Target, NLR family CARD domain-containing protein 4 (NLRC4), isoform 4: MNFIKDNSRALIQRMGMTVIKQITDDLFVWNVLNREEVNIICCEKVEQDAARGIIHMILKKGSESCNLFLKSLKEWNYPLFQDLNGQSLLTA

Starting antibody Fv: VH: EVQLQESGPGLVQPSQSLSITCTVSGFSLDDYYIHWVRQSPGKGLEWLGVIRSEWFLLYNAAFISRLSISKDNSKSQVFFKMNSLQTNDTAIYFCVRSVGLTRAMDYWGQGTLVTVSA VL: DVLMTQTPLSLPVSLGDQASISCRSSQTLLGFSGYNYLEWYLQKPGQSPKLLIYKASNRASGVPDRFSGSGSGTDFTLKISRVEAADLGVYYCFQTSTGPFTFGGGTKLEIK

The site was a largely helical surface of the target. Light-chain CDR-L1 lay along target Lys21 to Asp25, also reaching Ile41 and Cys42, while heavy-chain CDR-H2 and CDR-H3 met target Asp26, Val29, Trp30, Leu68 and Trp76. All structures and changes in binding described here were predicted, and none was measured. Numbering is sequential along each chain, and residues without a heavy-chain or light-chain label belong to the target. The starting design served as the first lead.

## Candidate 1

Light-chain Tyr37Ala with light-chain Thr96Ser underperformed badly in silico. Light-chain Tyr37 had rested against Asp25 and hydrogen-bonded to it, whereas light-chain Thr96 only grazed Val29. Alanine has neither the ring nor the hydroxyl, making it the likelier cause, although the candidate could not be placed reliably on the target.

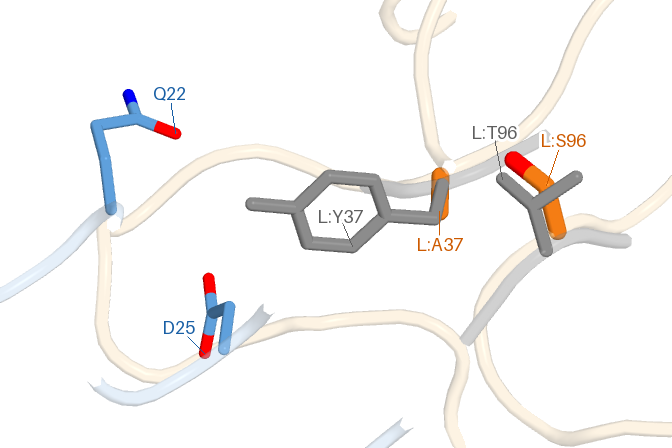
Light-chain Tyr37Ala and Thr96Ser near Gln22 and Asp25, with old side chains gray, new ones orange and target residues blue. In every panel, a dashed line is a polar contact in that particular model; the discussion ignores those that don't recur across predictions.

## Candidate 2

Heavy-chain Arg103Pro and light-chain Ser33Asp were strongly disfavored by the calculation. The arginine had lain against Trp76, and the serine had hydrogen-bonded to Asp25 through both side chain and backbone. No dependable complex emerged. Aspartate would set one negative charge beside another, and proline could distort CDR-H3, so either might have been responsible.

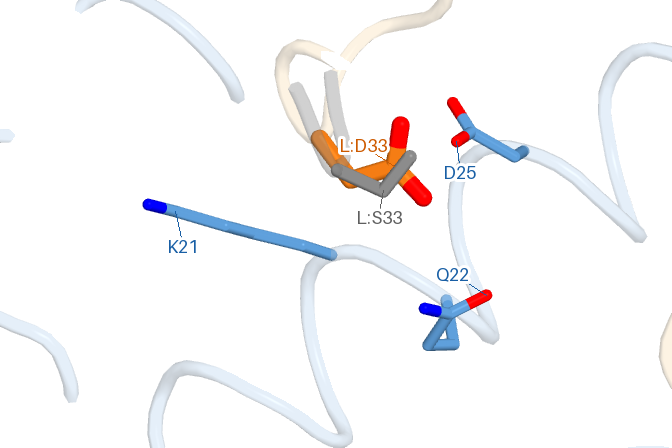
Light-chain Ser33Asp, overlaid on the lead's pose, with Lys21, Gln22 and Asp25.

## Candidate 3

Heavy-chain Gly100Glu with light-chain Phe32Tyr was predicted to be harmless, but no improvement. The tyrosine kept the phenylalanine's contacts with Lys21, Thr24 and Cys42 and its backbone hydrogen bond to Asp25, but lost Ile41. The glutamate brought a like charge close to Glu75, which glycine had merely brushed, while heavy-chain Trp55 gained contact with Glu64. Small effects may have cancelled, and the current lead was retained.

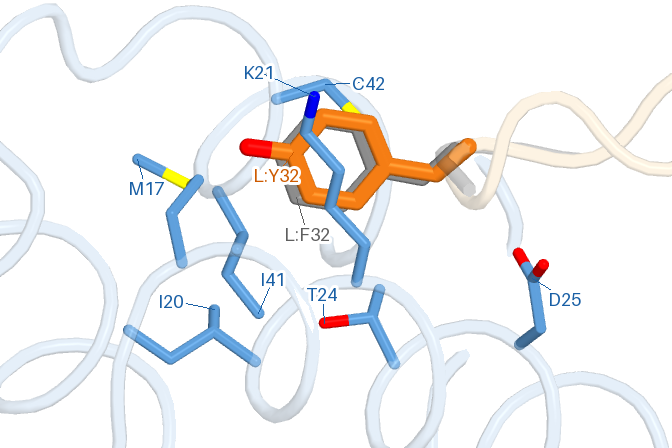
Light-chain Phe32Tyr among Lys21, Thr24, Asp25, Ile41 and Cys42.

## Candidate 4

For heavy-chain Phe56Ile with light-chain Phe32Met, the predicted effect was negative. The heavy-chain ring had covered Trp30 and Leu68, and the light-chain ring had sat among Lys21, Thr24, Ile41 and Cys42. Both replacements stayed hydrophobic but gave up a flat, rigid face. Shape may therefore have mattered, though the pose was too uncertain to show where.

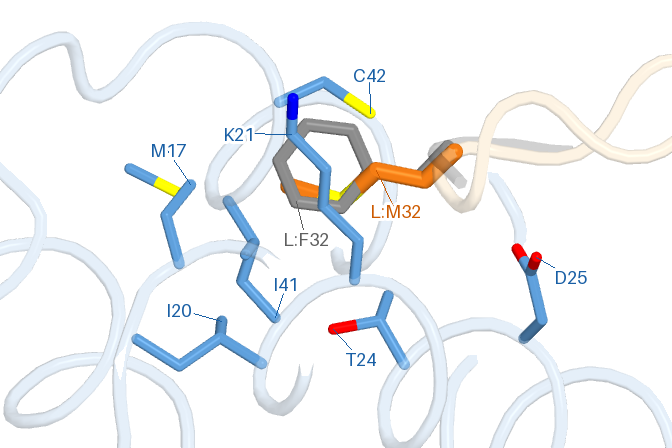
Light-chain Phe32Met with Lys21, Thr24, Ile41 and Cys42.

## Candidate 5

Heavy-chain Leu58Asn and heavy-chain Thr102Gly together outperformed the current lead in silico. In CDR-H2, leucine had only skirted Val29 and Asn31, whereas asparagine settled against Trp30. In CDR-H3, glycine surrendered the threonine's hydrogen bond to Asp26 and its contact with Val29, and just brushed Trp30.

Heavy-chain Arg103 took over both partners, forming a salt bridge with Asp26 and leaning on Val29. Heavy-chain Trp55 also gained Glu64, while heavy-chain Leu101 lost its packing against Trp30. Removing the threonine may have made room for the charge pair, but neither replacement was tested alone. Both were carried forward.

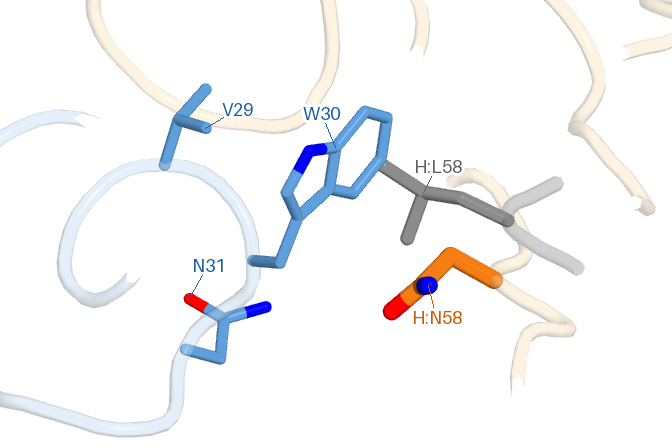
Heavy-chain Leu58Asn beside Val29, Trp30 and Asn31.

## Candidate 6

The calculation heavily disfavored heavy-chain Ser53Lys with heavy-chain Gly102Arg. The serine had made no consistent target contact, and the glycine lay at the edge of Trp30. No reliable arrangement was found. Long cationic side chains may have crowded these positions, despite the acidic residues near CDR-H3.

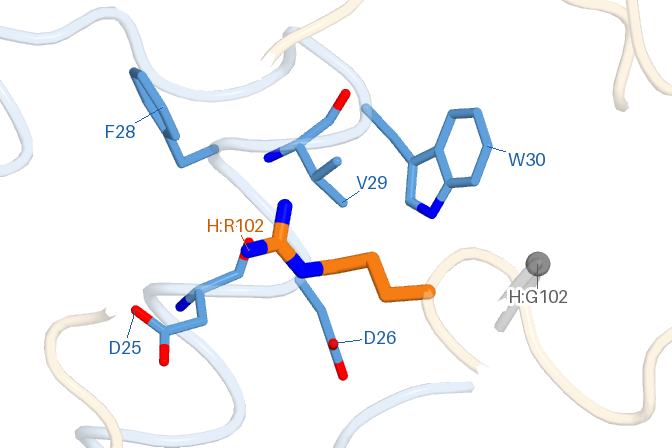
Heavy-chain Gly102Arg, superimposed on the lead's pose, near Asp26, Val29 and Trp30.

## Candidate 7

Heavy-chain Arg103Leu with light-chain Tyr35Arg was predicted to be very harmful. Leucine might imitate the arginine's contact with Val29, but could not form its salt bridge to Asp26. The other replacement removed a CDR-L1 ring that had rested on Gln22. With the resulting complex uncertain, the two losses could not be separated.

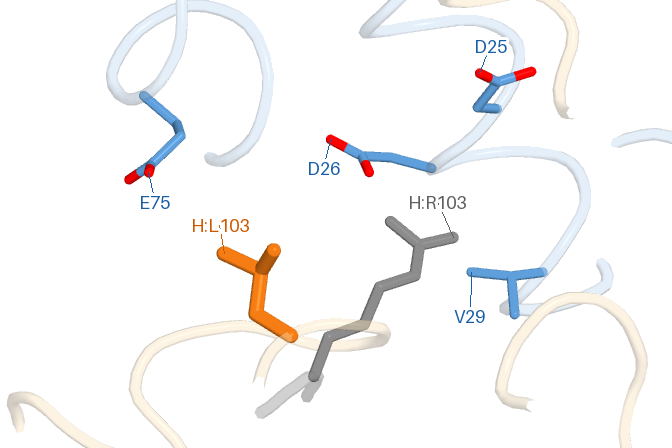
Heavy-chain Arg103Leu, overlaid on the lead's pose, near Asp25, Asp26 and Val29.

## Candidate 8

Light-chain Tyr37His and light-chain Ser97Gln underperformed in silico. Histidine can donate a hydrogen bond, but is shorter than tyrosine and may have failed to reach Asp25. Glutamine added length where serine had lightly touched Phe28 and Val29. The model did not settle on a trustworthy pose to confirm either explanation.

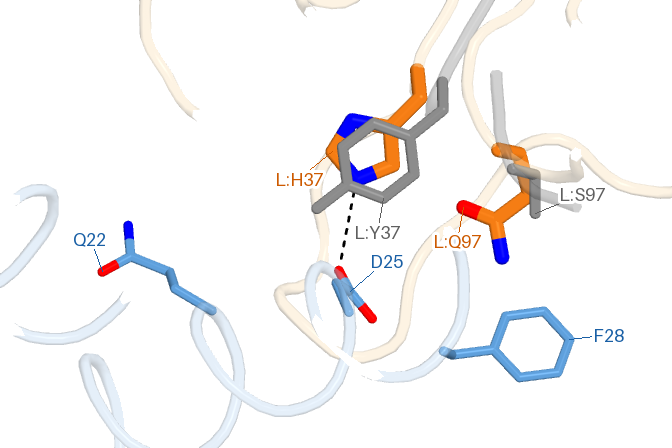
Light-chain Tyr37His and Ser97Gln with Gln22, Asp25 and Phe28.

## Candidate 9

The predicted effect of heavy-chain Gly100Lys with light-chain Ser33Arg was strongly negative. Each put a positive charge near a target acid, Glu75 and Asp25 respectively, yet no credible complex resulted. In the current lead, the serine fitted against Lys21 and Gln22 and hydrogen-bonded to Gln22 and Asp25. Arginine was perhaps too large for that niche, whatever its charge.

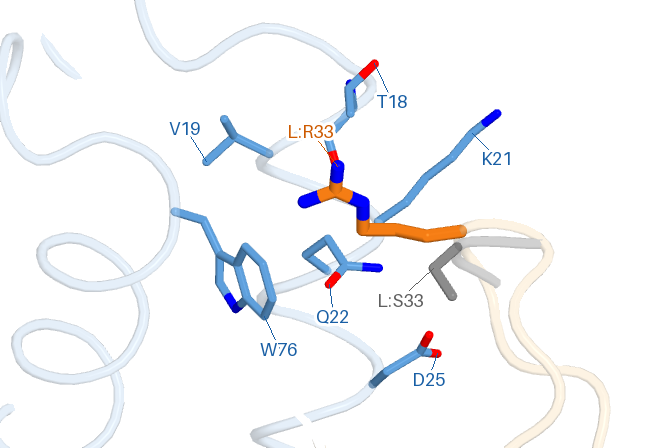
Light-chain Ser33Arg, placed on the lead's pose, among Lys21, Gln22 and Asp25.

## Candidate 10

Heavy-chain Arg52Lys with light-chain Tyr37Pro fell far below the current lead in silico. The first replacement conserved charge at a position only marginally touching Lys71. The second removed the tyrosine's hydrogen bond and packing with Asp25, and constrained the backbone. It was the more plausible cause, though the placement was again unreliable.

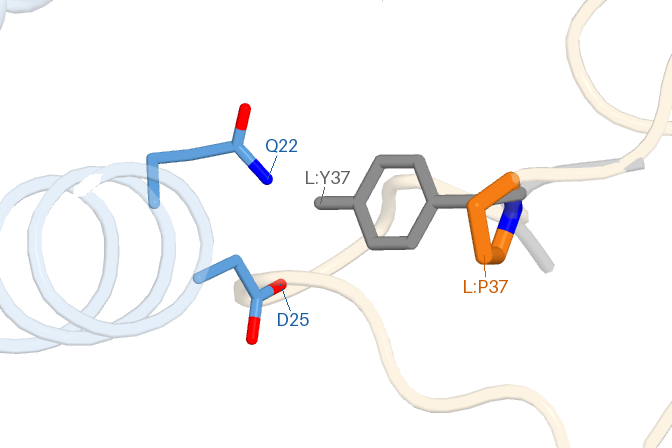
Light-chain Tyr37Pro, superimposed on the lead's pose, near Gln22 and Asp25.

## Candidate 11

Heavy-chain Asn58Val and heavy-chain Arg103Tyr were sharply disfavored by the calculation. Valine put a branched, nonpolar group where asparagine had met Trp30, and tyrosine offered no charge to pair with Asp26. The new contacts could not be established, but the result was consistent with a need for the arginine.

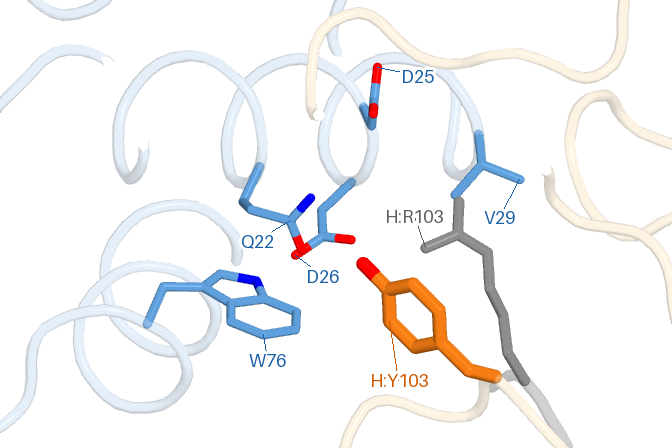
Heavy-chain Arg103Tyr, overlaid on the lead's pose, near Asp26, Val29 and Trp76.

## Candidate 12

Heavy-chain Phe56Leu alone had an essentially neutral predicted effect. Phenylalanine had contacted Trp30 and Leu68, while leucine made no persistent target contact. The ring thus appeared dispensable, which hinted that candidate 4 had suffered from its light-chain replacement or from isoleucine's branching. The current lead kept its phenylalanine.

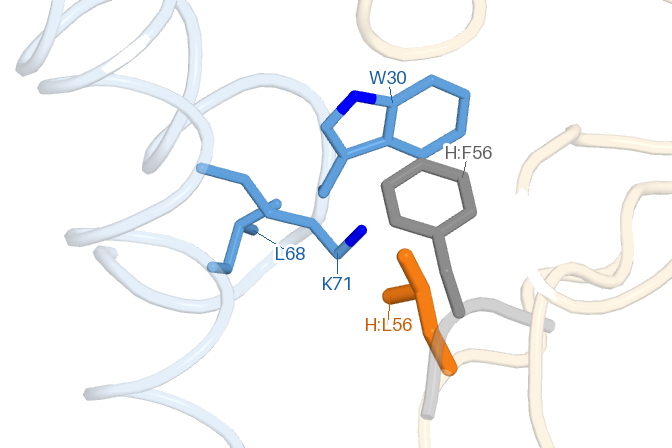
Heavy-chain Phe56Leu with Trp30, Leu68 and Lys71.

## Candidate 13

Heavy-chain Val50Ala with light-chain Ser97Leu was predicted to be severely harmful. The valine had supported Trp30, and the serine had grazed Phe28 and Val29. Alanine may have left a gap, or leucine may have crowded the edge of the site. No convincing pose was available to distinguish these possibilities.

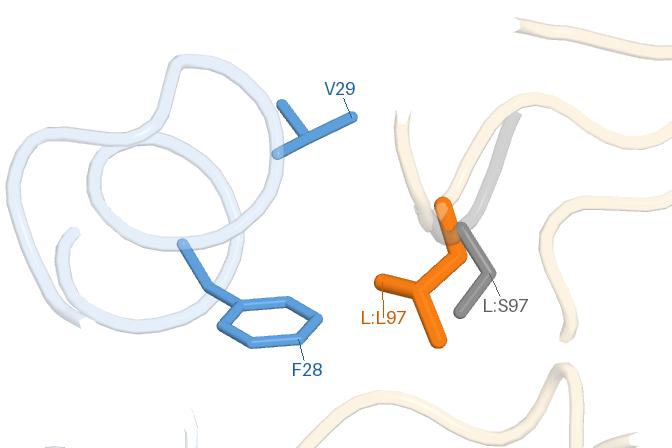
Light-chain Ser97Leu, placed on the lead's pose, beside Phe28 and Val29.

## Candidate 14

Heavy-chain Leu101Arg underperformed in silico. Leucine had nestled against Asp26, Lys71 and Ser72. Arginine kept the backbone hydrogen bond to Trp30 and the Asp26 contact, but turned toward Glu75 and Trp76, forming salt bridges with Asp26 and Glu75. Heavy-chain Trp55 gained Leu68 and Lys71, while light-chain Ser33 lost its packing against Gln22.

These contacts did not readily explain the decline. Possibly the salt bridges failed to repay the cost of taking a charge out of water and losing the leucine's fit.

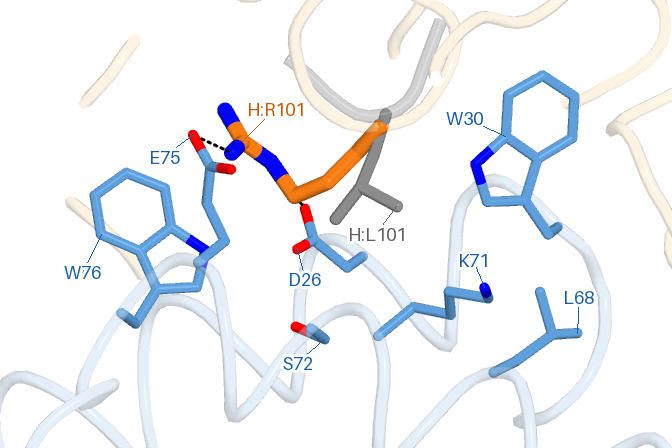
Heavy-chain Leu101Arg among Asp26, Lys71, Ser72, Glu75 and Trp76.

## Candidate 15

Light-chain Phe32Trp was favored by the calculation. Tryptophan preserved the contacts with Lys21, Thr24, Ile41 and Cys42, along with the backbone hydrogen bond to Asp25, and extended to Met17 and Ile20. The larger ring system probably filled this mostly nonpolar pocket more completely, outweighing heavy-chain Arg103's lost contact with Val29. This candidate became the current lead.

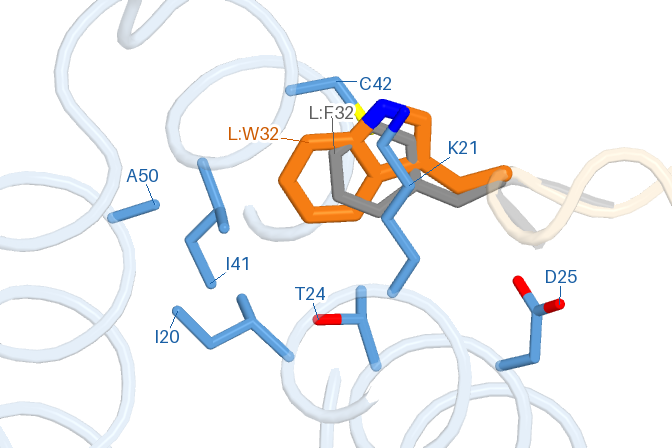
Light-chain Phe32Trp among Ile20, Lys21, Thr24, Ile41 and Cys42.

## Candidate 16

Light-chain Ser33Asn with light-chain Ser97Asn had a large negative predicted effect. The first serine had touched Gln22 and hydrogen-bonded to Asp25, and the second lay at the fringe of Phe28 and Val29. No well-defined complex remained. Asparagine preserves polarity, so its extra bulk or different bonding geometry may have been the obstacle.

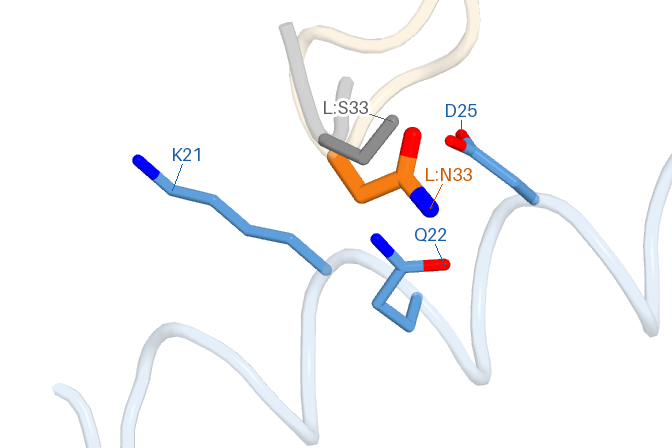
Light-chain Ser33Asn, overlaid on the lead's pose, with Lys21, Gln22 and Asp25.

## Candidate 17

Heavy-chain Ser53Gly and light-chain Ser33Leu underperformed by a wide margin in silico. Both removed a hydroxyl: in the current lead, the heavy-chain serine hydrogen-bonded to Lys71 and the light-chain serine to Asp25. Leucine also put nonpolar bulk beside that acid. Either change could have accounted for the result, and the pose was doubtful.

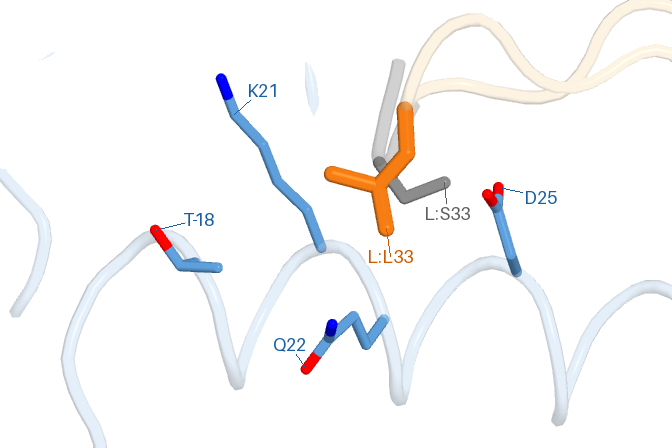
Light-chain Ser33Leu near Lys21, Gln22 and Asp25.

## Candidate 18

Heavy-chain Tyr33Asp with light-chain Gly99Met was predicted to be helpful. In CDR-H1, aspartate formed a salt bridge with Lys71, which tyrosine had scarcely reached. In CDR-L3, methionine lay against Trp30, where glycine had only brushed Val29.

Heavy-chain Glu54 also paired with Lys71, heavy-chain Arg52 met Trp30, and heavy-chain Phe56 moved from Trp30 and Leu68 to Glu64. Charge pairing and hydrophobic cover both plausibly contributed, but their shares were unresolved. Both replacements were kept.

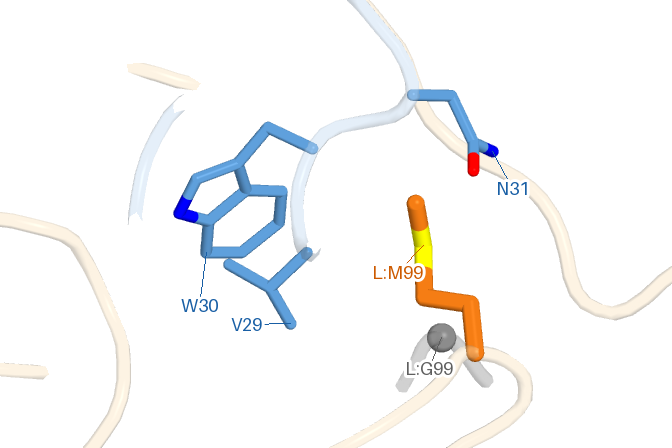
Light-chain Gly99Met beside Val29, Trp30 and Asn31.

## The final design

Candidate 18 was the best overall, combining heavy-chain Tyr33Asp, Leu58Asn and Thr102Gly with light-chain Phe32Trp and Gly99Met. It far outperformed the starting design in silico, and its interface was predicted with confidence.

Final sequence: VH: EVQLQESGPGLVQPSQSLSITCTVSGFSLDDYDIHWVRQSPGKGLEWLGVIRSEWFLNYNAAFISRLSISKDNSKSQVFFKMNSLQTNDTAIYFCVRSVGLGRAMDYWGQGTLVTVSA VL: DVLMTQTPLSLPVSLGDQASISCRSSQTLLGWSGYNYLEWYLQKPGQSPKLLIYKASNRASGVPDRFSGSGSGTDFTLKISRVEAADLGVYYCFQTSTMPFTFGGGTKLEIK

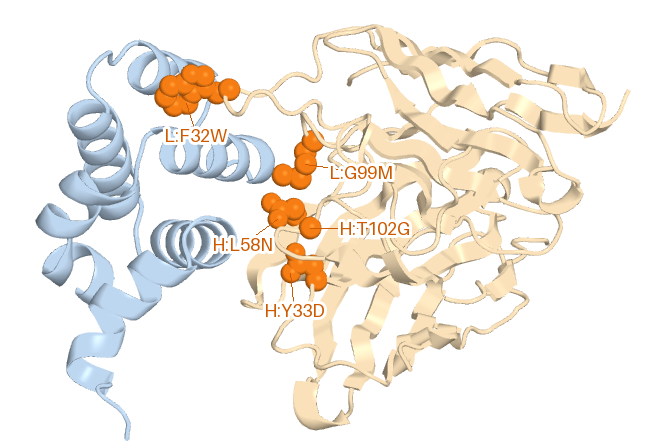
The final complex, with the target pale blue, the antibody pale orange and side chains that differ from the start as orange spheres.

## What the predictions favored

The calculations favored a large aromatic at light-chain 32, ideally tryptophan, filling the pocket formed by Met17, Ile20, Lys21, Thr24, Ile41 and Cys42. Asp25 was best served by neutral hydroxyl donors, the small light-chain Ser33 and the longer light-chain Tyr37. Asp26 paired with heavy-chain Arg103, beside a glycine at heavy-chain 102. Every candidate replacing one of those three donors fared worse, although each carried a second replacement.

In the best model, Trp30 was enclosed by heavy-chain Val50, Arg52 and Asn58 and light-chain Met99 and Phe101. Lys71 was met by the acids at heavy-chain 33 and 54 and the hydroxyl of heavy-chain Ser53. The ring at heavy-chain 56 appeared optional.

The predictions argued against arginine in place of heavy-chain Leu101 and, less directly, against enlarging light-chain Ser33 or Ser97 or adding long cationic side chains at heavy-chain 53, 100 or 102. On this target, an opposite charge nearby was not enough, and the side chain apparently also had to fit.